# A minibinder against a DUF3299 protein

The target is a DUF3299 domain-containing protein from Echinicola vietnamensis.

Target sequence: MIILLVPLVGSEQQSITWESLKDVTFTDRYSREVNAYYYFPRFGQSVKDLDGEVVEISGFMLPIAPEEDFYVLSENPFSSCFFCGSGGPESIIELEWGEAGHGRFKNDDYVTVKGKLRLNQDDIYRCCYILENVVEVK

Starting minibinder: NEEKLERLRLALKVLEKYFKYMDEYGGNGNPPPPPDDPDDDHSRRFREAMMQMFRRRAEKYRRLIAELQ

Predicted structure:
Amino acid sequence: MIILLVPLVGSEQQSITWESLKDVTFTDRYSREVNAYYYFPRFGQSVKDLDGEVVEISGFMLPIAPEEDFYVLSENPFSSCFFCGSGGPESIIELEWGEAGHGRFKNDDYVTVKGKLRLNQDDIYRCCYILENVVEVK
Amino acid sequence: NEEKLERLRLALKVLEKYFKYMDEYGGNGNPPPPPDDPDDDHSRRFREAMMQMFRRRAEKYRRLIAELQ
Repeated sequence: MIILLVPLVGSEQQSITWESLKDVTFTDRYSREVNAYYYFPRFGQSVKDLDGEVVEISGFMLPIAPEEDFYVLSENPFSSCFFCGSGGPESIIELEWGEAGHGRFKNDDYVTVKGKLRLNQDDIYRCCYILENVVEVK
Repeated sequence: NEEKLERLRLALKVLEKYFKYMDEYGGNGNPPPPPDDPDDDHSRRFREAMMQMFRRRAEKYRRLIAELQ
């Protein structure tokens, strides 16, 4: 009797680092909507290859406006190194929590999250990196 | 819509606390760097980029509040 293990066909998650997100440059662009310049992201190919992929990444949790579910994962802790050296808008990710919700967080809790990466080029009210359907990996 | 107004106002309050904290270099009570420090130009540009994004989010919340009042 031969038992065949059928591989599950579905989304594979991959662990990424903040280095994985650094293939981006920013140019100034004028927005008539807000009458101001903003940093327009120009994503490199290695980041474009991650667009729409389910990824896992660790960082410092920042509940920026928790009453409106605005949470940011950051490469650097807010209290000490947030504006360190070479960091920029590519060093943060905006989180969209999945239907299961989330626990409580304090500033700079170090956590691992999983979600679908979305590259945001056009919505000037949101981060250039967004993670969708986010869950915390415990 | 009184519950949503309260949530938006509280979200603004917390976001403005972050905004105030980010307005100062270092964020932990350290004195701001000298304005003409060349090594600080990168950190200043990063701070400005983040402040722009958070300020735009706060403006969005203010508009939603005005629409609900």

All structures and binding effects here are model predictions, and experiments might show something different.

## The two helices and their partners

The first candidate, Y18L+F46V+Q52V, underperformed the starting design in silico. On binder helix 1, Y18 had lain against target P63, I64 and F78 and hydrogen-bonded to N107, a bond leucine cannot make. On helix 2, F46 had covered target F82, F83 and G87 to P89, while Q52 only grazed Y37 to Y39. The smaller, nonpolar replacements may have left gaps, but the candidate had no reliable pose in which to check.

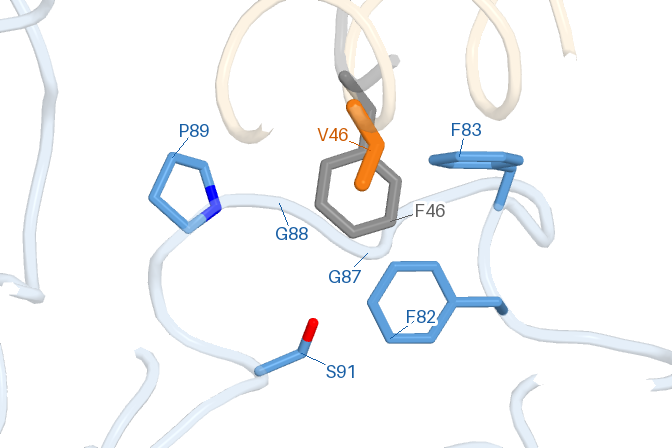
F46V near target F82, F83 and P89, with the candidate laid onto the earlier pose (old side chain gray, new one orange, target residues blue). In every panel, a dashed line is a polar contact in that particular model; the description keeps to bonds found in a majority of the models.

L8F+R57Y was predicted to weaken binding. L8, on binder helix 1, had rested against target E68. R57, on helix 2, had touched target F70, formed a salt bridge with E94 and hydrogen-bonded to the Y125 backbone. Tyrosine cannot supply that positive charge, a plausible cost, although the candidate's placement was uncertain.

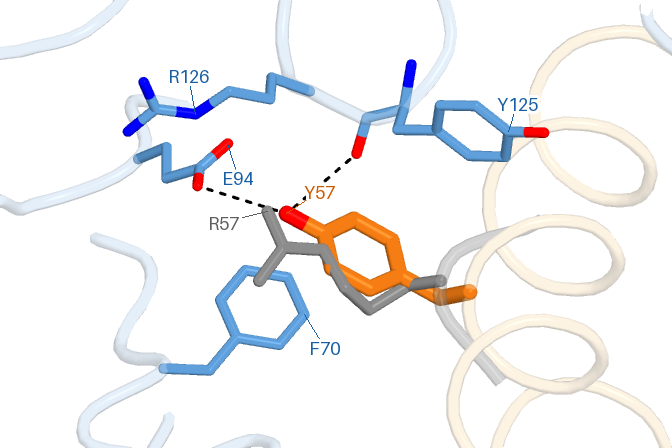
R57Y beside target F70, E94, Y125 and R126.

With L15I+S43G+R45L, the modelled interface deteriorated. Binder L15 and R45 had only brushed target I64 and Y39, respectively, but S43 had hydrogen-bonded to the backbone of target F83. Glycine lacks the hydroxyl and tends to loosen a helix, which may be why no convincing pose emerged.

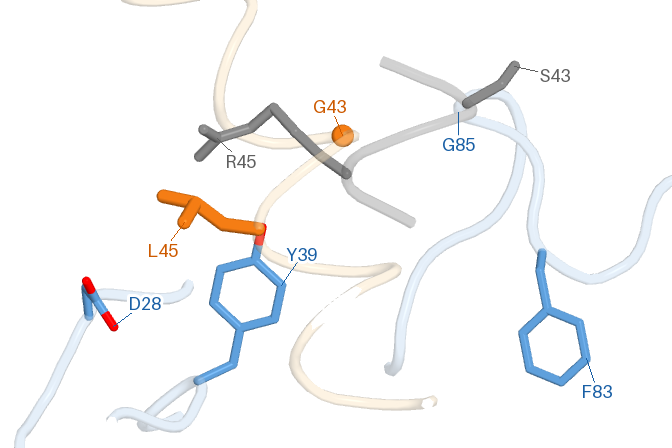
R45L and S43G with target D28, Y39, F83 and G85.

The predicted effect of Y21R+R45Q+M50H was negative. Binder Y21 had leaned on target F78, R45 had been peripheral, and M50 had nestled against target F82 and I92. A polar histidine seems a poor match for that greasy pair, but with no dependable pose the substitutions could not be told apart.

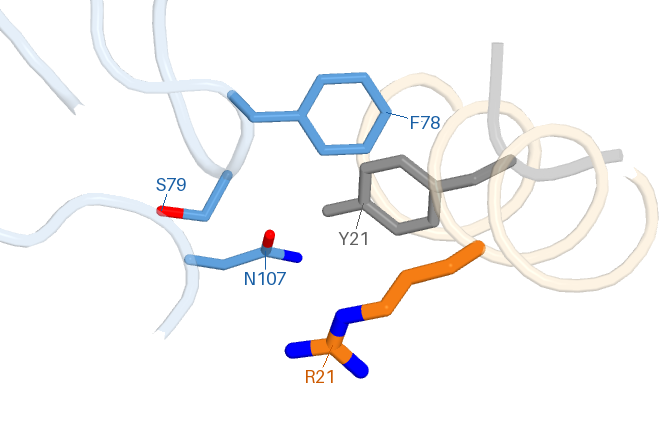
Y21R near target F78, S79 and N107, with the candidate overlaid on the earlier pose.

## Around the target's A65 to E68 loop

L10Y+A11R+N28H also underperformed in silico, and its docking was unresolved. Binder L10 and A11 had sat against target E67 and E68, respectively, while N28, in the binder's loop, had no lasting contact. Arginine looks attractive beside glutamate, but a spot that fits alanine may lack room for it.

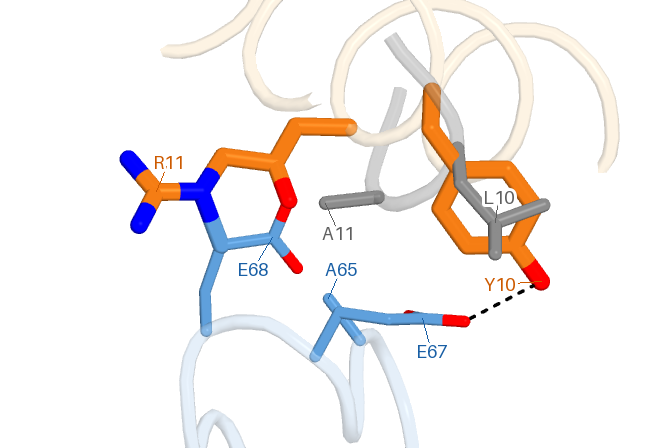
A11R and L10Y beside target A65, E67 and E68.

For Y21D+Y61F, the modelled interface deteriorated and no trustworthy pose remained. Aspartate put a short, negative side chain where binder Y21 had met target F78. Y61, on binder helix 2, had pressed against target A65 and E68 and lost only its hydroxyl. The aspartate was the more drastic change, though neither was tested alone.

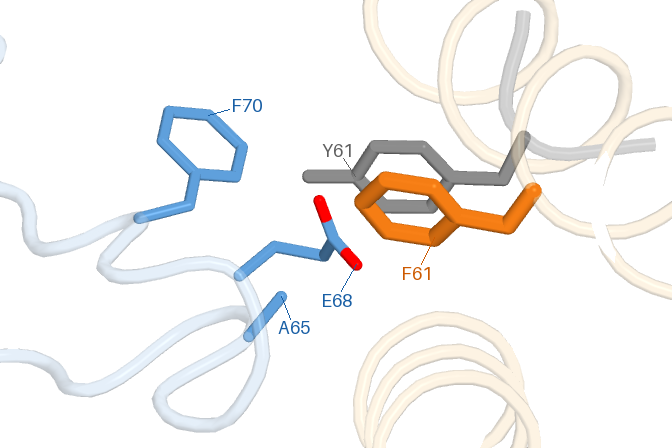
Y61F near target A65, E68 and F70.

L8Y+Q52M was predicted to weaken binding. It placed a bulky ring at binder position 8, next to target E68, and removed the amide of binder Q52, which had skimmed target Y37 to Y39. The model could not place this candidate with confidence, and those modest earlier contacts did not explain the loss.

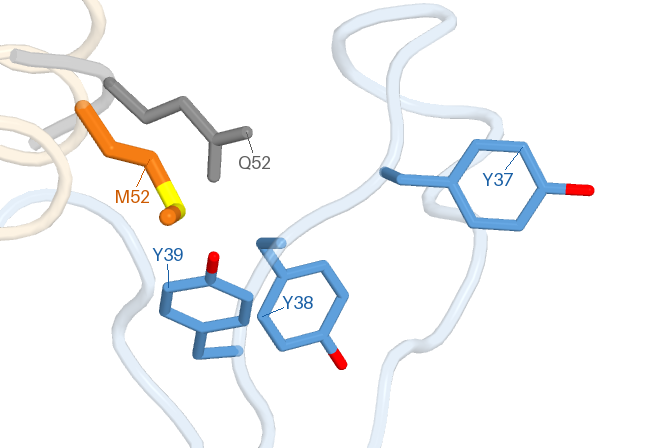
Q52M alongside target Y37, Y38 and Y39.

L8T+L10Q underperformed the incumbent in silico. Both binder leucines had lain against the target's glutamates, L8 on E68 and L10 on E67. Polar replacements might have offered hydrogen bonds, but no settled pose appeared. Threonine's weaker preference for helices could have contributed.

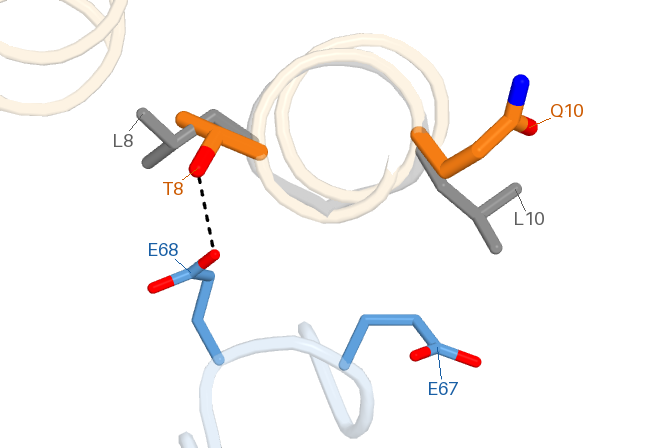
L8T and L10Q beside target E67 and E68.

A11G+Q52E had a negative predicted effect, again without a credible pose. Glycine removed the methyl group that binder A11 had set against target E68 and may have made helix 1 floppier. Glutamate added a charge at binder position 52, near target Y37 to Y39, with no evident partner.

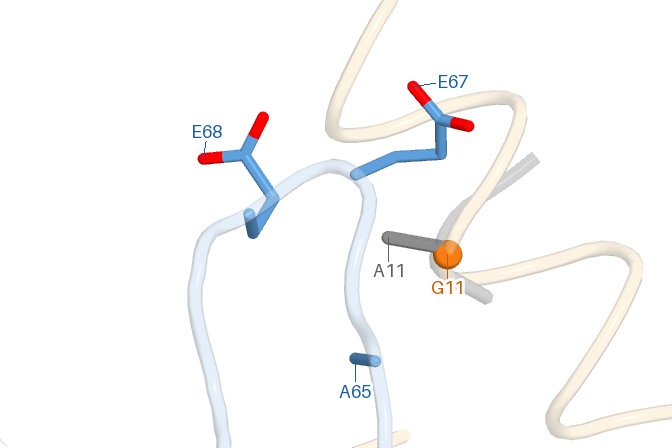
A11G near target A65, E67 and E68, with the candidate superimposed on the earlier pose.

## The aromatic patch and the V34 to Y39 stretch

Y18H+F46Q was predicted to strengthen binding and became the incumbent. The binder shifted on the target. Its H18 lay against target F78 and F83, giving up the tyrosine's contacts with P63, I64 and N107. Its Q46 left the phenylalanine's site around target F82 and F83, touching F26 and hydrogen-bonding to E90 and the V24 backbone.

Binder R45 and A49 also reached target F26, and E48 met Y39, while binder H42 lost its bonds to the target's S86 and G87 backbone. The same positions had carried leucine and valine in the first candidate, so hydrogen-bonding ability may have mattered, but neither substitution could take the credit alone.

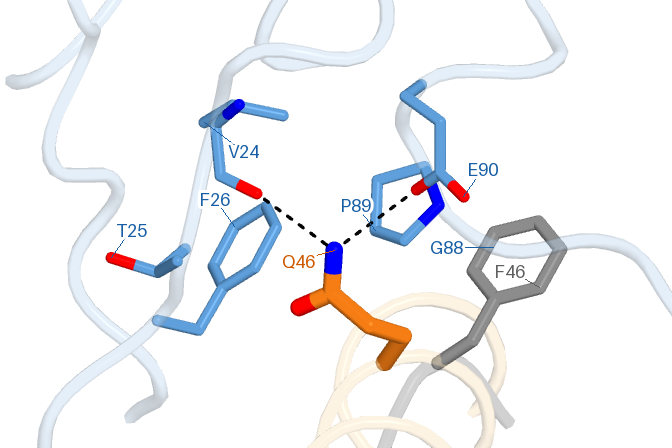
F46Q with target V24, F26 and E90, the old binder laid onto the new pose.

Added to that design, Y21K+G29I+R56L improved the modelled interface and was carried forward. I29 gave the binder's loop a hydrophobic contact with target A36, and its neighbour N30 bonded to the target's N35 backbone. On binder helix 2, L56 met target V34 and Y38, where arginine had met V34, I124 and Y125. Leucine plausibly suited these largely nonpolar surroundings.

Binder R63 gained a bond to the target's E33 backbone, although Q46 lost its bond to target V24. K21 had no stable partner, so the ring that binder Y21 had laid on target F78 appeared dispensable in this combination.

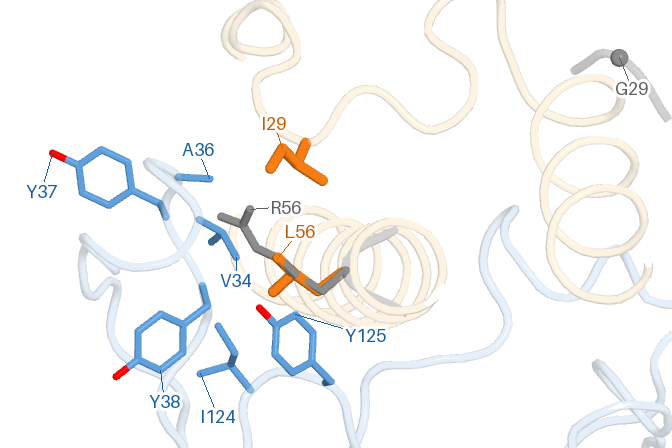
R56L and G29I near target V34, A36, Y38, I124 and Y125.

A49N+F54R+R57K was predicted to weaken binding severely, and left no reliable pose. All three positions lie on binder helix 2. A49 had fitted against target Y39 and P89, R57 had paired with E94, and F54 had been surrounded by I64, F70, F82, F83 and I92. Burying arginine's charge in that hydrophobic pocket was the likeliest problem, though the bulkier N49 and shorter K57 may have added to it.

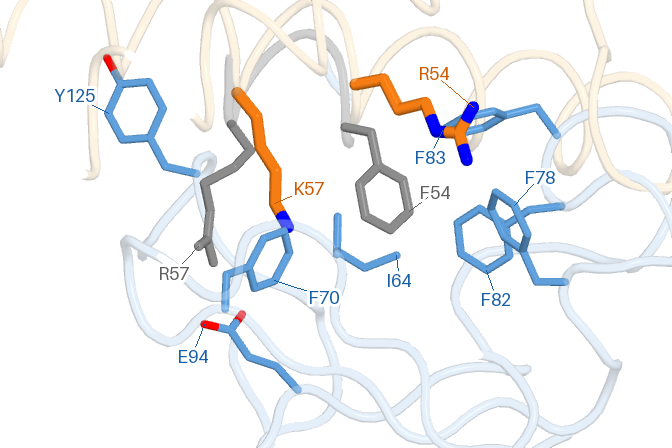
R57K and F54R among target I64, F70, F82, F83, E94 and Y125, with the candidate laid onto the earlier pose.

H18F+L56F+R57K underperformed the incumbent in silico. Binder K57 kept arginine's contacts, including the salt bridge to target E94. Binder F18 touched target F78 and F82 in place of F78 and F83, and F56 added A36 and Y125 to the leucine's partners. Meanwhile binder I29 and N30 lost their hold on target N35 and A36. The larger ring at position 56 may have displaced them, since it now touched A36 itself.

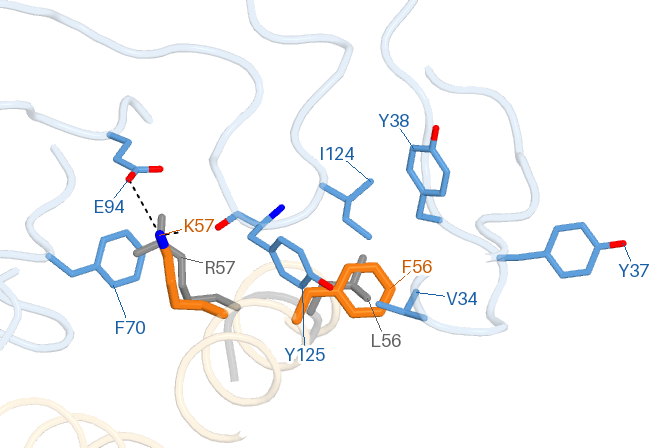
L56F and R57K with target V34, Y38, F70, E94 and Y125.

## The E67 and F83 loops

The predicted effect of L10N+R47Y was negative. Binder N10 added a hydrogen bond to target E67, and Y47 lay on target F83, where arginine had touched G85. Binder M50 also reached target F83, but I29 and N30 again came away from N35 and A36. The new contacts looked chemically reasonable and did not by themselves explain the result.

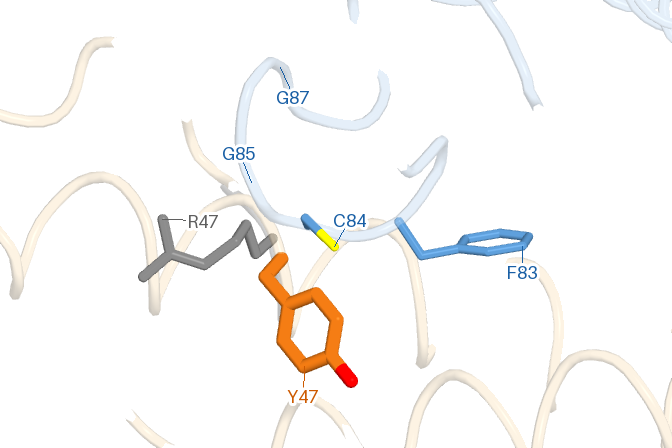
R47Y beside target F83, C84, G85 and G87.

With R7D+L15F+R47Y, the modelled interface deteriorated sharply and the binder's position became unclear. R7, on binder helix 1, had touched target E67 and formed a salt bridge with E68, so aspartate probably turned attraction into repulsion. Binder F15 added bulk where leucine had grazed target I64. Y47 had allowed a defined pose in the previous candidate, which pointed suspicion toward the other two substitutions.

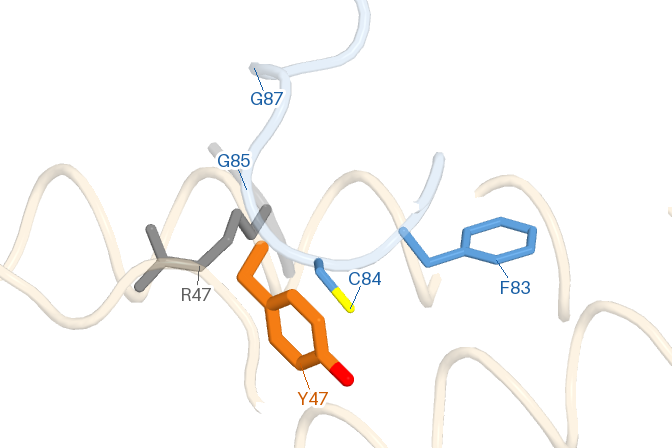
R47Y near target F83 to G85 and G87, with the candidate overlaid on the earlier pose.

L10A+V14S+Y25M outperformed the incumbent in silico and replaced it. Binder A10 kept the contact with target E67, and S14 hydrogen-bonded to that glutamate, which valine had only brushed. Binder M25 reached target F83, whereas the tyrosine had had no consistent partner.

Binder H18 left target F83, settled against I64 and hydrogen-bonded to both the I64 backbone and N107. The smaller side chains at 10 and 14 may have let helix 1 seat more closely. Binder I29 lost target A36 here too, so that contact was evidently not essential.

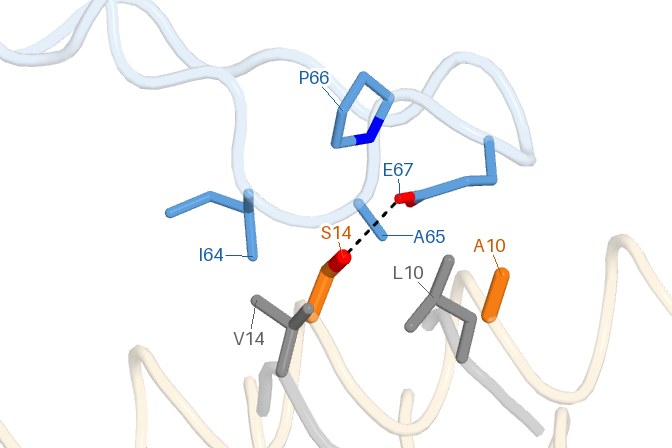
V14S and L10A beside target I64, A65, P66 and E67.

## The whole interface

That candidate was the best overall, carrying L10A+V14S+Y18H+Y21K+Y25M+G29I+F46Q+R56L. It far outperformed the starting design in silico, and its interface was predicted with confidence.

Final minibinder: NEEKLERLRAALKSLEKHFKKMDEMGGNINPPPPPDDPDDDHSRRQREAMMQMFRLRAEKYRRLIAELQ

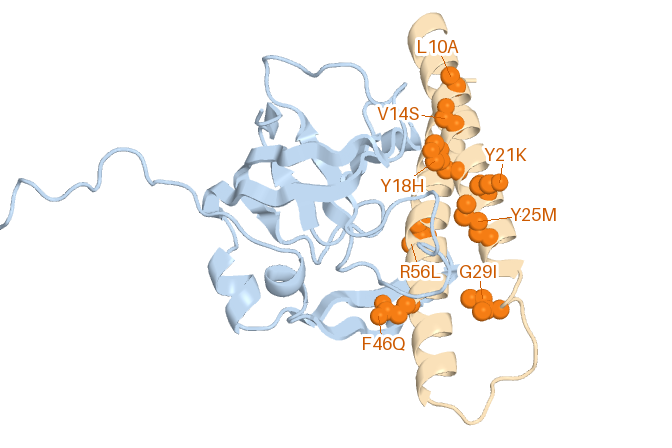
The final complex, with the target pale blue, the binder pale orange and side chains that differ from the start as orange spheres.

The predictions favor a hydrophobic centre, with binder M50 and F54 covering target I64, F70, F82 and I92, and binder M22 and M25 on target F83. Toward the edge, they favor a small A49 against target Y39 and P89, and leucine at binder position 56 beside target V34 and I124.

Around that centre, the predictions favor specific polar partners: positive charges at binder positions 7 and 57 for target E68 and E94, serine at 14 for target E67, and histidine at 18 for target N107 and the I64 backbone. The best design also had small alanines at 10 and 11, leucine at 8, and glutamines at 46 and 52, the former on target G87 and G88 and the latter bonded to the Y37 backbone.

The predictions disfavor charged or polar residues at binder positions 50 and 54, an acid at 7, glycine in the helices, and added rings at 8, 10, 15, 47 and 56. Every substitution was tested in combination, so these preferences are inferences, firmer for the groups than for any single residue.